Designing a minibinder against FprA

How do you hold on to a surface where oily side chains sit on loops, surrounded by charges? A binder has to cover the leucines and methionine without stranding their polar neighbours, which give up water only at a cost. That is the problem posed by this site on the type A flavoprotein FprA from Methanosarcinales. All the structures and outcomes here are computed, and none has been measured.

Target sequence: MAKLEIVYFSQLGHTKKMASAIAEGAGSKGVDTTIKPVSMLLSINEIEGTDAIAIGAPTQNSNIPRQVRTLLEKMEGLNLGGMPAAAFGSYGFSGEAPDMISDKLRSMGMDVVGVVRALKKPDETVLAECRKLGEELALKIEG

Starting binder: DLEERIASMSEEEREELAEVEEQMRENETQVRRVKEIVEREGLPDADLEKLRRILLLQEESLEERYEALFPF

Computed backbone of the complex, before any changes:
């Protein structure tokens, strides 16, 4: 069965809600989806063997939170080229983190299929975009 | 805006924030110890997966308490 790993950091629960919506979208297409906060990724090797990955974080000080920057650095030691990927996250002001995550994933050779961001608490429109992102990830695994 | 919220907190809310942050640090220490064991031994065994579940539930509880202090 195809596998999607969703790893996120969330301080106010907003990015976590987006992660759940992505999982819902991918699961509707029959993909085995695992959601973990970045703190509960016990070994970077848990990403090996997945068919796609989505990484989420809120924007903090116009940057990716440190916990997710550390995750991305560890991922550079893996061979992830060609793997479908996505980035997502909430913001209160400027919203740079998902684009920065996408740039890092692309620099690893990954196939970034989309980026979704939410101003503060994600509304139903944004959650629908997250579900669509999950469906797009699932489609890329098959194709 | 976080600074404004913190400045407006009651004494009770400040005590709750301090307690939650302390417990978050303790939880992070426990997670780090588990990660060191997994790193040394490769894959988590059934006991480590049970511990991960407990730590995740604690983290989720602490996150809910933290979020309640910042209702936006």
């Amino acid at each position: 069965m195809a596998k999607l790993e969703i790893v996120y950091f969330s301080q106010l629960g907003h990015t976590k809600k987006m992660a759940s919506a992505i999982a819902e979208g991918a699961g509707s297409k029959g993909v085995d989806t695992t959601i973990k906060p970045v703190s509960m990724l016990l070994s970077i090797n848990e990403i090996e063997g997945t068919d796609a990955i989505a990484i989420g974080a809120p924007t903090q000080n116009s940057n990716i939170p440190r916990q997710v920057r550390t995750l991305l650095e560890k991922m550079e030691g893996l061979n992830l080229g060609g793997m479908p990927a996505a980035a997502f996250g909430s913001y209160g002001f400027s919203g740079e983190a998902p684009d920065m995550i996408s740039d890092k994933l692309r620099s690893m050779g990954m196939d970034v299929v989309g980026v979704v961001r939410a101003l503060k608490k994600p509304d139903e429109t944004v959650l629908a975009e997250c579900r669509k992102l999950g469906e797009e990830l699932a489609l890329k695994i098959e194709g | 805006d976080l600074e404004e919220r913190i400045a407006s907190m009651s004494e009770e809310e400040r005590e709750e924030l301090a307690e939650v942050e302390e417990q978050m640090r303790e939880n992070e220490t426990q997670v780090r110890r588990v990660k060191e064991i997994v790193e040394r031994e490769g894959l988590p065994d059934a006991d480590l997966e049970k511990l991960r579940r407990i730590l995740l539930l604690q983290e989720e509880s602490l996150e809910e308490r933290y979020e309640a202090l910042f209702p936006f």

The binder has 72 residues and three helices. Its second and third helices lie against the target's Pro37 to Leu42 stretch, while the end of the third helix and the tail cover the target's Leu12. Each mutant is built on and compared with the reference, the best design so far. Swaps always refer to the binder.

Mutant 1. With p.Phe72Gln, computed binding goes down. The binder's last residue had rested against the target's Leu12 and made a backbone hydrogen bond to its His14, but the mutant cannot be placed with confidence. Glutamine has the same backbone to offer, so the likely loss is the ring's hydrophobic cover.

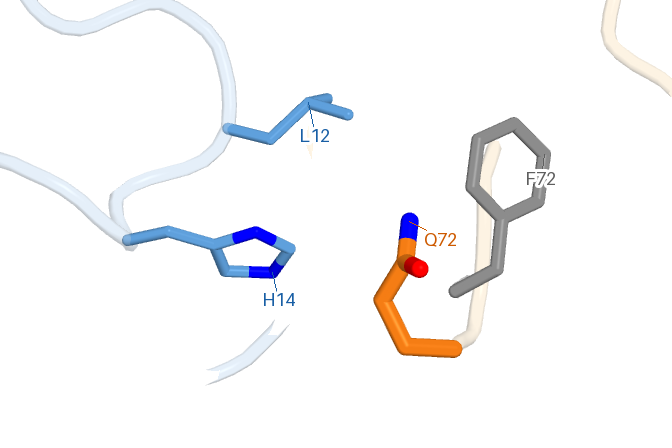
p.Phe72Gln beside the target's Leu12 and His14, with the old side chain in gray, the new one in orange and target residues in blue. Only one of the repeated predictions is pictured each time, with dashes for its possible hydrogen bonds; some don't hold up in repeat predictions, and the text doesn't count them.

Mutant 2. p.Glu59Gln, in helix 3, leaves computed binding about level. The glutamate's hydrogen bond to the target's Ser39 gives way to glutamine packing against Met40. The target's Lys16 switches its salt bridge from binder Glu60 to Glu67, and binder Tyr66 loses packing. A negative charge seems optional at 59, and the reference stands.

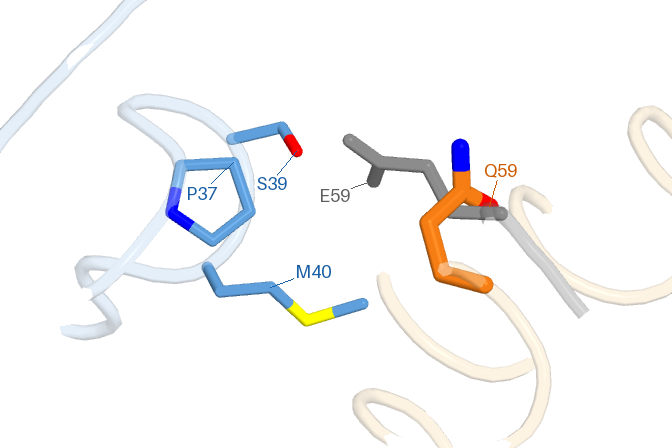
p.Glu59Gln with the target's Pro37, Ser39 and Met40.

Mutant 3. The modelled interface improves with p.Glu28Leu, which becomes the reference. This helix 2 glutamate had no lasting contact, and leucine only grazes the target's Gln67. The benefit may be indirect: binder Val31 and Lys35 now meet the target's Ser39, and Lys35 hydrogen-bonds to the backbone of target Val38, although binder Arg52 slips off target Leu42.

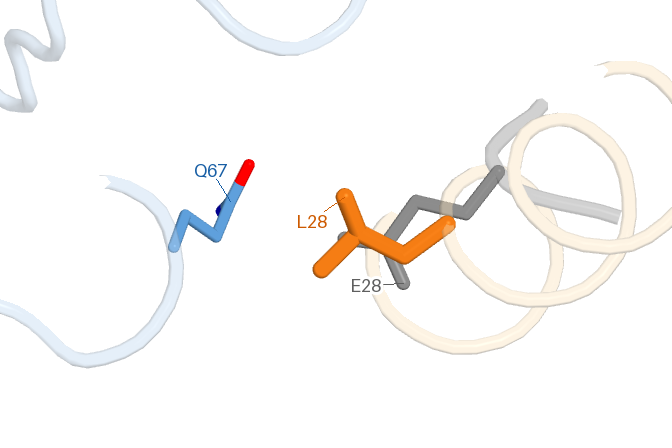
p.Glu28Leu near the target's Gln67.

Mutant 4. p.Lys35Ile sends computed binding sharply down. The helix 2 lysine had lain along the target's Ser39 and Leu42 while bonding to the backbone of its Val38, and no reliable binding mode remains. Isoleucine is shorter, branched and unable to donate that bond, but which difference matters is unclear.

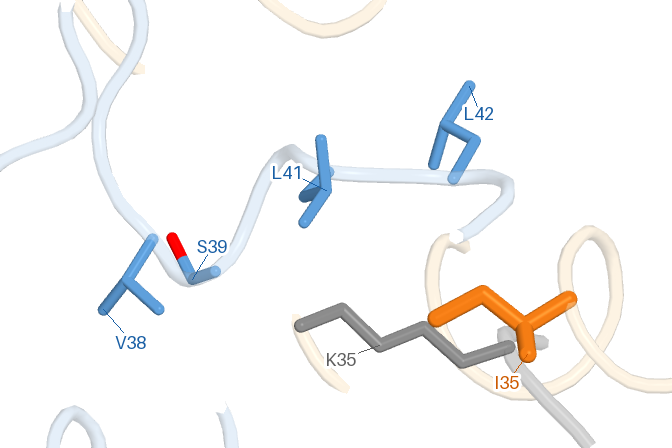
p.Lys35Ile with the target's Val38, Ser39, Leu41 and Leu42.

Mutant 5. The design carrying p.Glu67Arg is less likely to bind, by the model. The glutamate, late in helix 3, had packed against the target's Leu12, and the mutant's position is uncertain. With the target's Lys16 close by, a positive charge may be unwelcome.

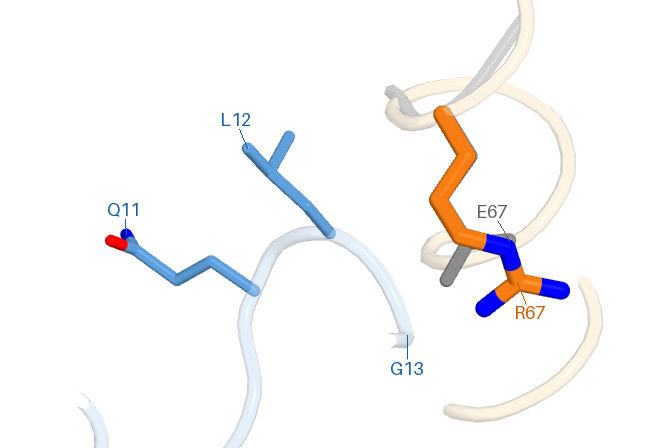
p.Glu67Arg with the target's Gln11, Leu12 and Gly13.

Mutant 6. Under p.Leu2Phe + p.Leu28Phe + p.Glu60Lys + p.Tyr66Phe, the modelled interface deteriorates badly. Binder Leu2, Leu28 and Glu60 had brushed the target's Leu12, Gln67 and Lys16 respectively, and Tyr66 had packed against Leu12. The model now finds no convincing arrangement. Added bulk, a lysine facing a lysine and a missing hydroxyl are all possible causes.

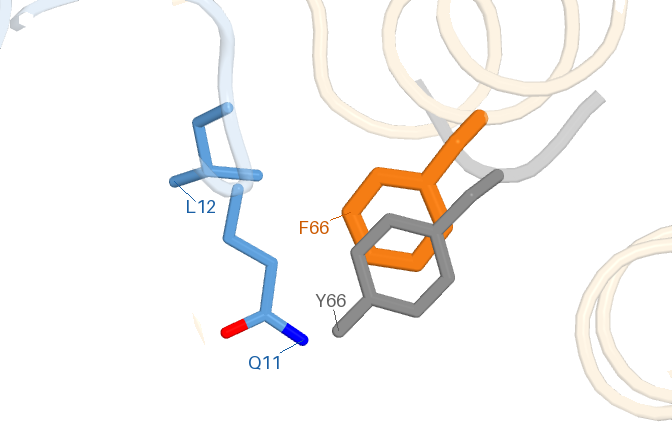
The p.Tyr66Phe swap with the target's Gln11 and Leu12.

Mutant 7. p.Asp1Pro + p.Lys35Leu + p.Tyr66Leu + p.Glu67Met makes the design much less likely to bind, by the model, with no dependable placement. The swaps remove binder Asp1's salt bridge to target Lys120 and Lys35's hydrogen bond, and replace Tyr66 and Glu67 over target Leu12. Trading so many polar groups for nonpolar ones may be too much, but no single swap can be blamed.

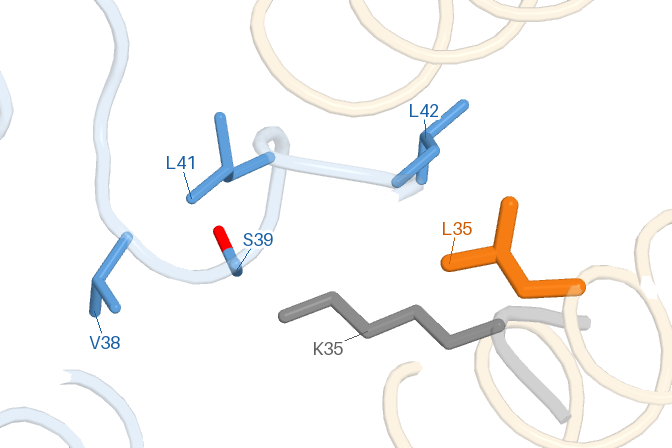
The p.Lys35Leu swap, laid onto the earlier design's pose, with the target's Val38, Ser39, Leu41 and Leu42.

Mutant 8. Computed binding hardly moves with p.Glu59His, so the reference is kept. Histidine gives up the hydrogen bond to the target's Ser39 and lays its ring against Pro37 and Met40. Binder Val34 and Arg52 pick up target Leu42, while Val31 and Lys35 let go of target Ser39. As with glutamine, gains and losses appear to cancel.

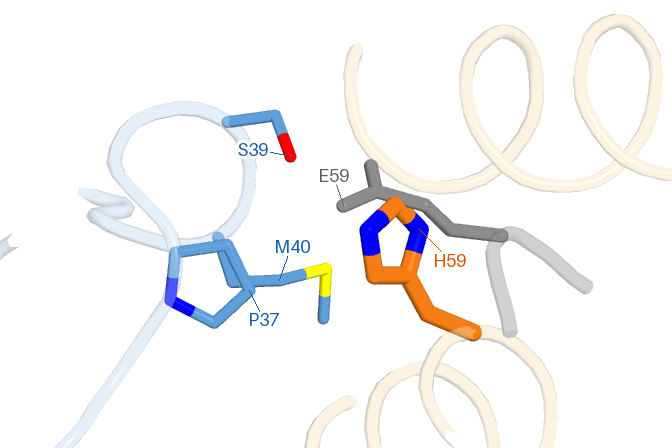
p.Glu59His with the target's Pro37, Ser39 and Met40.

Mutant 9. For p.Leu2Ile + p.Leu48Ile + p.Glu59His + p.Glu63Ser, computed binding goes up, and all four swaps enter the reference. Ile2 sits more firmly on the target's Leu12, and His59 covers its Pro37 and Met40. Ile48 retreats from target Glu46 and only skims Leu42, while Ser63 stays marginal near target Lys16. Binder Tyr66 gains a hydrogen bond to target Gln11, and Lys35 loses its own. His59 alone was neutral, so the gain probably involves the other swaps.

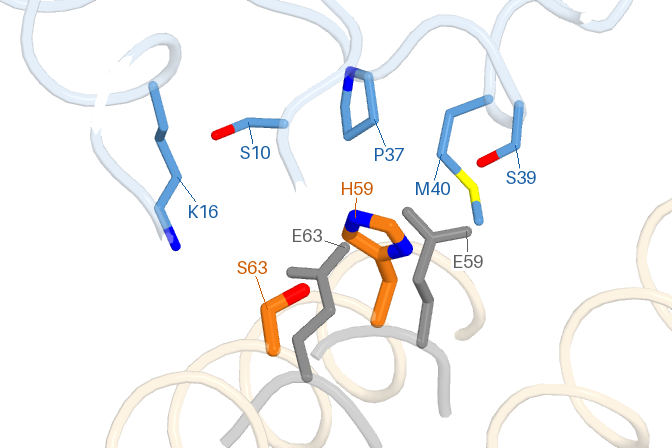
p.Glu59His + p.Glu63Ser with the target's Ser10, Lys16, Pro37, Ser39 and Met40.

Mutant 10. On this reference, p.Lys35Ile makes the modelled interface deteriorate. Both side chains pack against the target's Leu42, but binder Leu55 loses target Met40. The lysine has no hydrogen bond to forfeit here, so isoleucine's shape may be disturbing the nearby fit.

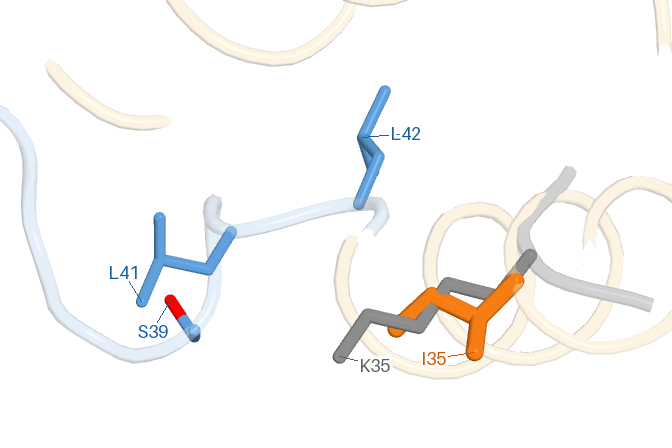
p.Lys35Ile with the target's Ser39, Leu41 and Leu42.

Mutant 11. With p.Glu67Asp, computed binding goes down steeply. Glutamate had stretched across the target's Leu12 and Gly13 and formed a salt bridge with Lys16, and the mutant has no trustworthy docked position. Aspartate keeps the charge but is one carbon shorter, which suggests that reach matters too.

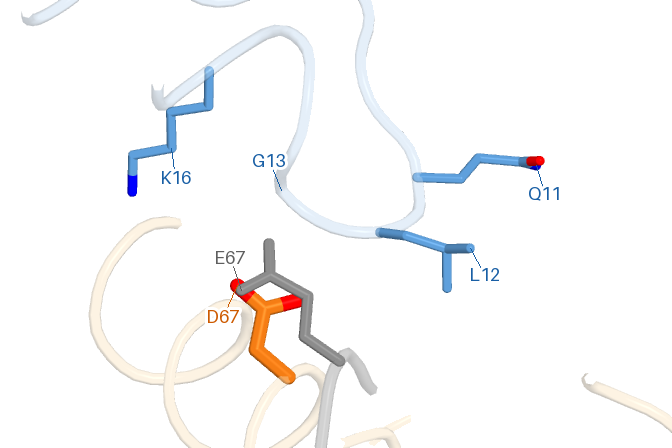
p.Glu67Asp with the target's Gln11, Leu12, Gly13 and Lys16.

Mutant 12. p.Val31Ala improves the modelled interface greatly and becomes the reference. The helix 2 valine had pressed on the target's Met40, whereas alanine lightly touches Ser39, Met40 and Leu42. Binder Val38 now reaches target Ser43 and binder Glu39 pairs with target Lys74, though Tyr66 loses its hydrogen bond. A smaller, helix-friendly residue plausibly lets the whole helix settle closer.

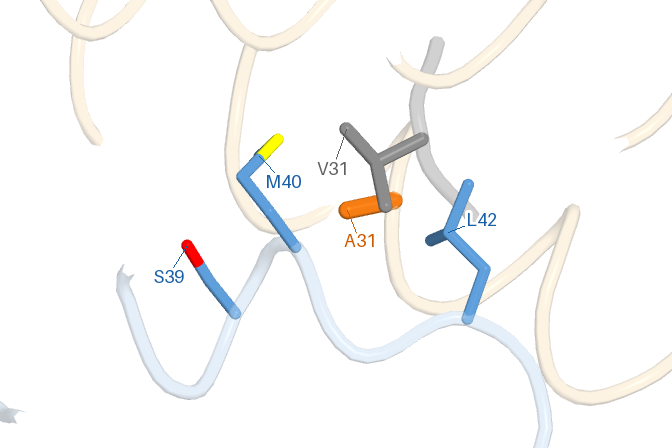
p.Val31Ala with the target's Ser39, Met40 and Leu42.

Mutant 13. After p.Glu15Arg, the design is about as likely to bind, by the model, and the swap is not kept. Neither side chain at this helix 2 position holds a contact with the target, which probably explains why reversing the charge matters so little.

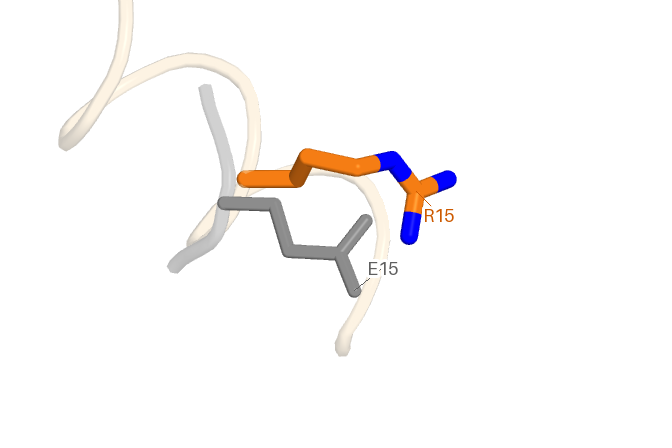
p.Glu15Arg, with no target residue close enough to draw.

Mutant 14. Computed binding goes down with p.Pro71Glu. The tail proline had no stable target contact, and glutamate just brushes the target's His14. Binder Phe72 loses its backbone bond to His14, and His59 loses target Met40. Proline's rigid ring may have been holding the tail in place.

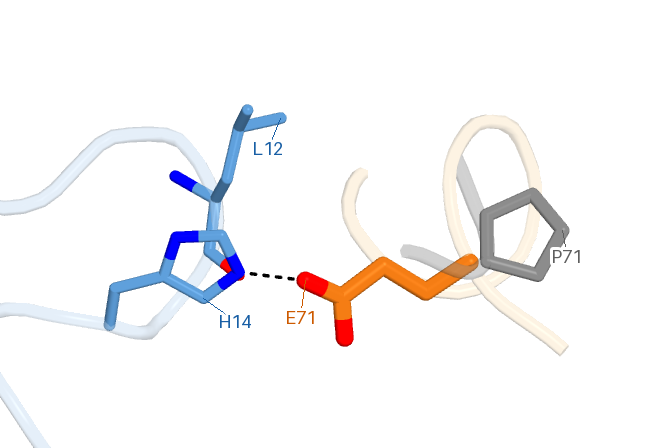
p.Pro71Glu with the target's Leu12 and His14.

Mutant 15. The modelled interface deteriorates severely under p.Leu55Phe. The helix 3 leucine had rested on the target's Met40. Phenylalanine touches both Met40 and Leu42, and binder Ala31 gains Met40, but binder Val34 comes off Leu42. The ring may be crowding a space that leucine already fills.

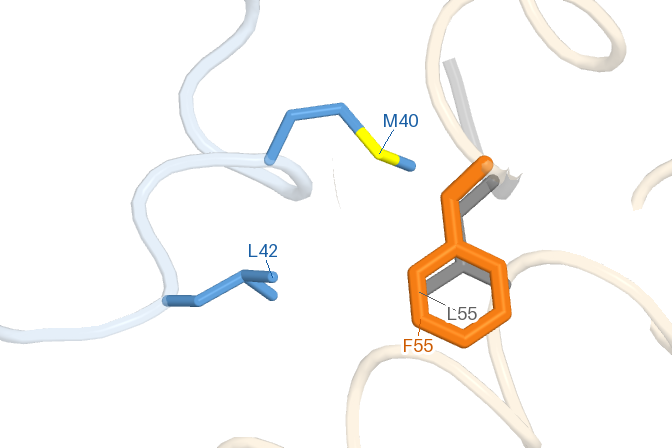
p.Leu55Phe with the target's Met40 and Leu42.

Mutant 16. p.Glu3Pro makes no real difference to computed binding and is left behind. Neither residue engages the target, and proline is often tolerated in a helix's first turn, as here in helix 1.

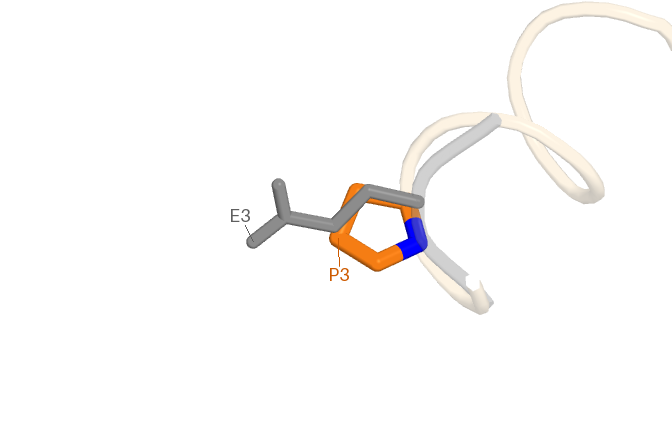
p.Glu3Pro, with no target residue near enough to show.

Mutant 17. With p.Met24Gln, the modelled interface holds steady and the reference is unchanged. Both side chains at this helix 2 position stay clear of the target. Binder His59 loses its contact with target Met40, at little apparent cost.

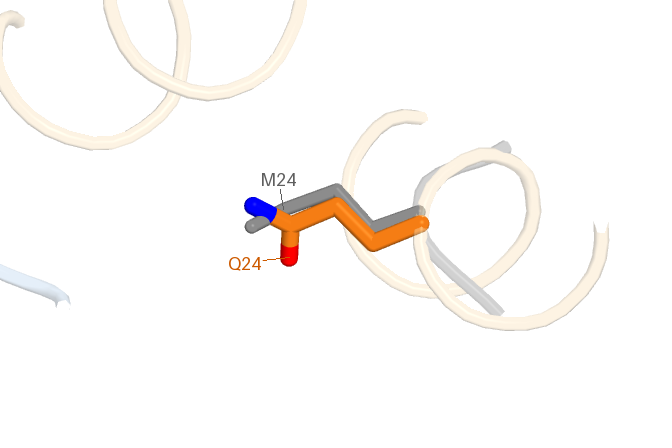
p.Met24Gln, with no target residue within drawing range.

Mutant 18. p.Val38Pro + p.Arg52Phe + p.Leu56Phe + p.Glu67Gln drives computed binding far down. Pro38 leaves the target's Ser43 and may distort helix 2. Phe52 packs against target Met40, Leu41 and Leu42, but lacks arginine's hydrogen bond to the Met40 backbone and salt bridge to Glu46. Phe56 keeps leucine's partners, target Pro37 and Met40. Gln67 keeps its packing but cedes the target Lys16 salt bridge to binder Glu60, and binder Glu39 parts from target Lys74. The causes cannot be separated.

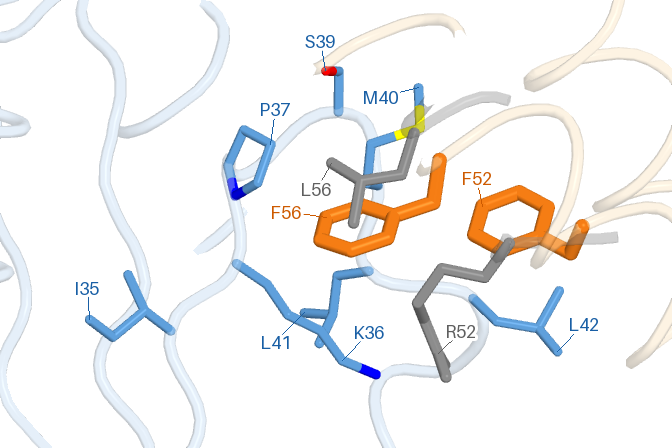
p.Arg52Phe + p.Leu56Phe with the target's Lys36, Pro37, Met40, Leu41 and Leu42.

Mutant 19. p.Lys35Val leaves computed binding essentially unchanged and is not adopted. In this reference the lysine again bonds to the backbone of target Val38 and touches Ser39 and Leu42. Valine keeps only Leu42, and binder His59 loses target Met40. The hydrogen bond therefore looks dispensable here. Valine's smaller size or the roomier Ala31 background might explain why it fares differently from isoleucine.

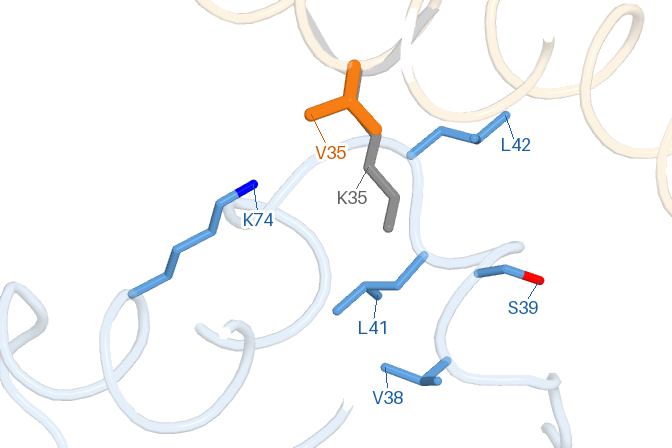
p.Lys35Val with the target's Val38, Ser39, Leu41, Leu42 and Lys74.

The best design is mutant 12, which carries p.Leu2Ile + p.Glu28Leu + p.Val31Ala + p.Leu48Ile + p.Glu59His + p.Glu63Ser. Its interface is confidently predicted, and it is far more likely to bind than the start, by the model.

Final binder: DIEERIASMSEEEREELAEVEEQMRENLTQARRVKEIVEREGLPDADIEKLRRILLLQHESLSERYEALFPF

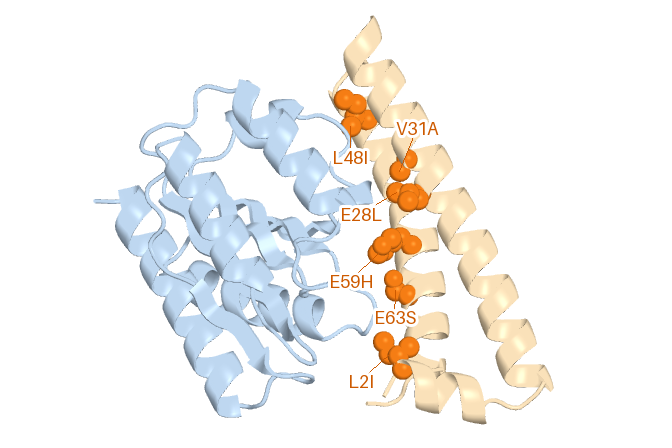
The final complex, with the target in pale blue, the binder in pale orange and the side chains that differ from the start as orange spheres.

So what does this target want? Around its Pro37, Met40 and Leu42, the predictions favor closely fitted, medium-sized nonpolar side chains: binder Val34, Ile48, Leu55 and Leu56, with a small alanine at 31 and leucine at 28 on the rim. Position 59 accepts glutamate, glutamine or histidine, and position 35 accepts lysine or, in the final background, valine. Over the target's Leu12, the model favors cover from binder Ile2 and Phe70, with proline at 71 and phenylalanine at 72 completing the tail.

Charged side chains frame these patches. The favored design pairs binder Glu67 with target Lys16, binder Arg52 with target Glu46 and binder Glu39 with target Lys74, though only the first of these positions was varied alone. The predictions argue against shortening Glu67 or reversing its charge, and against isoleucine at 35, phenylalanine at 55, glutamate at 71 and glutamine at 72.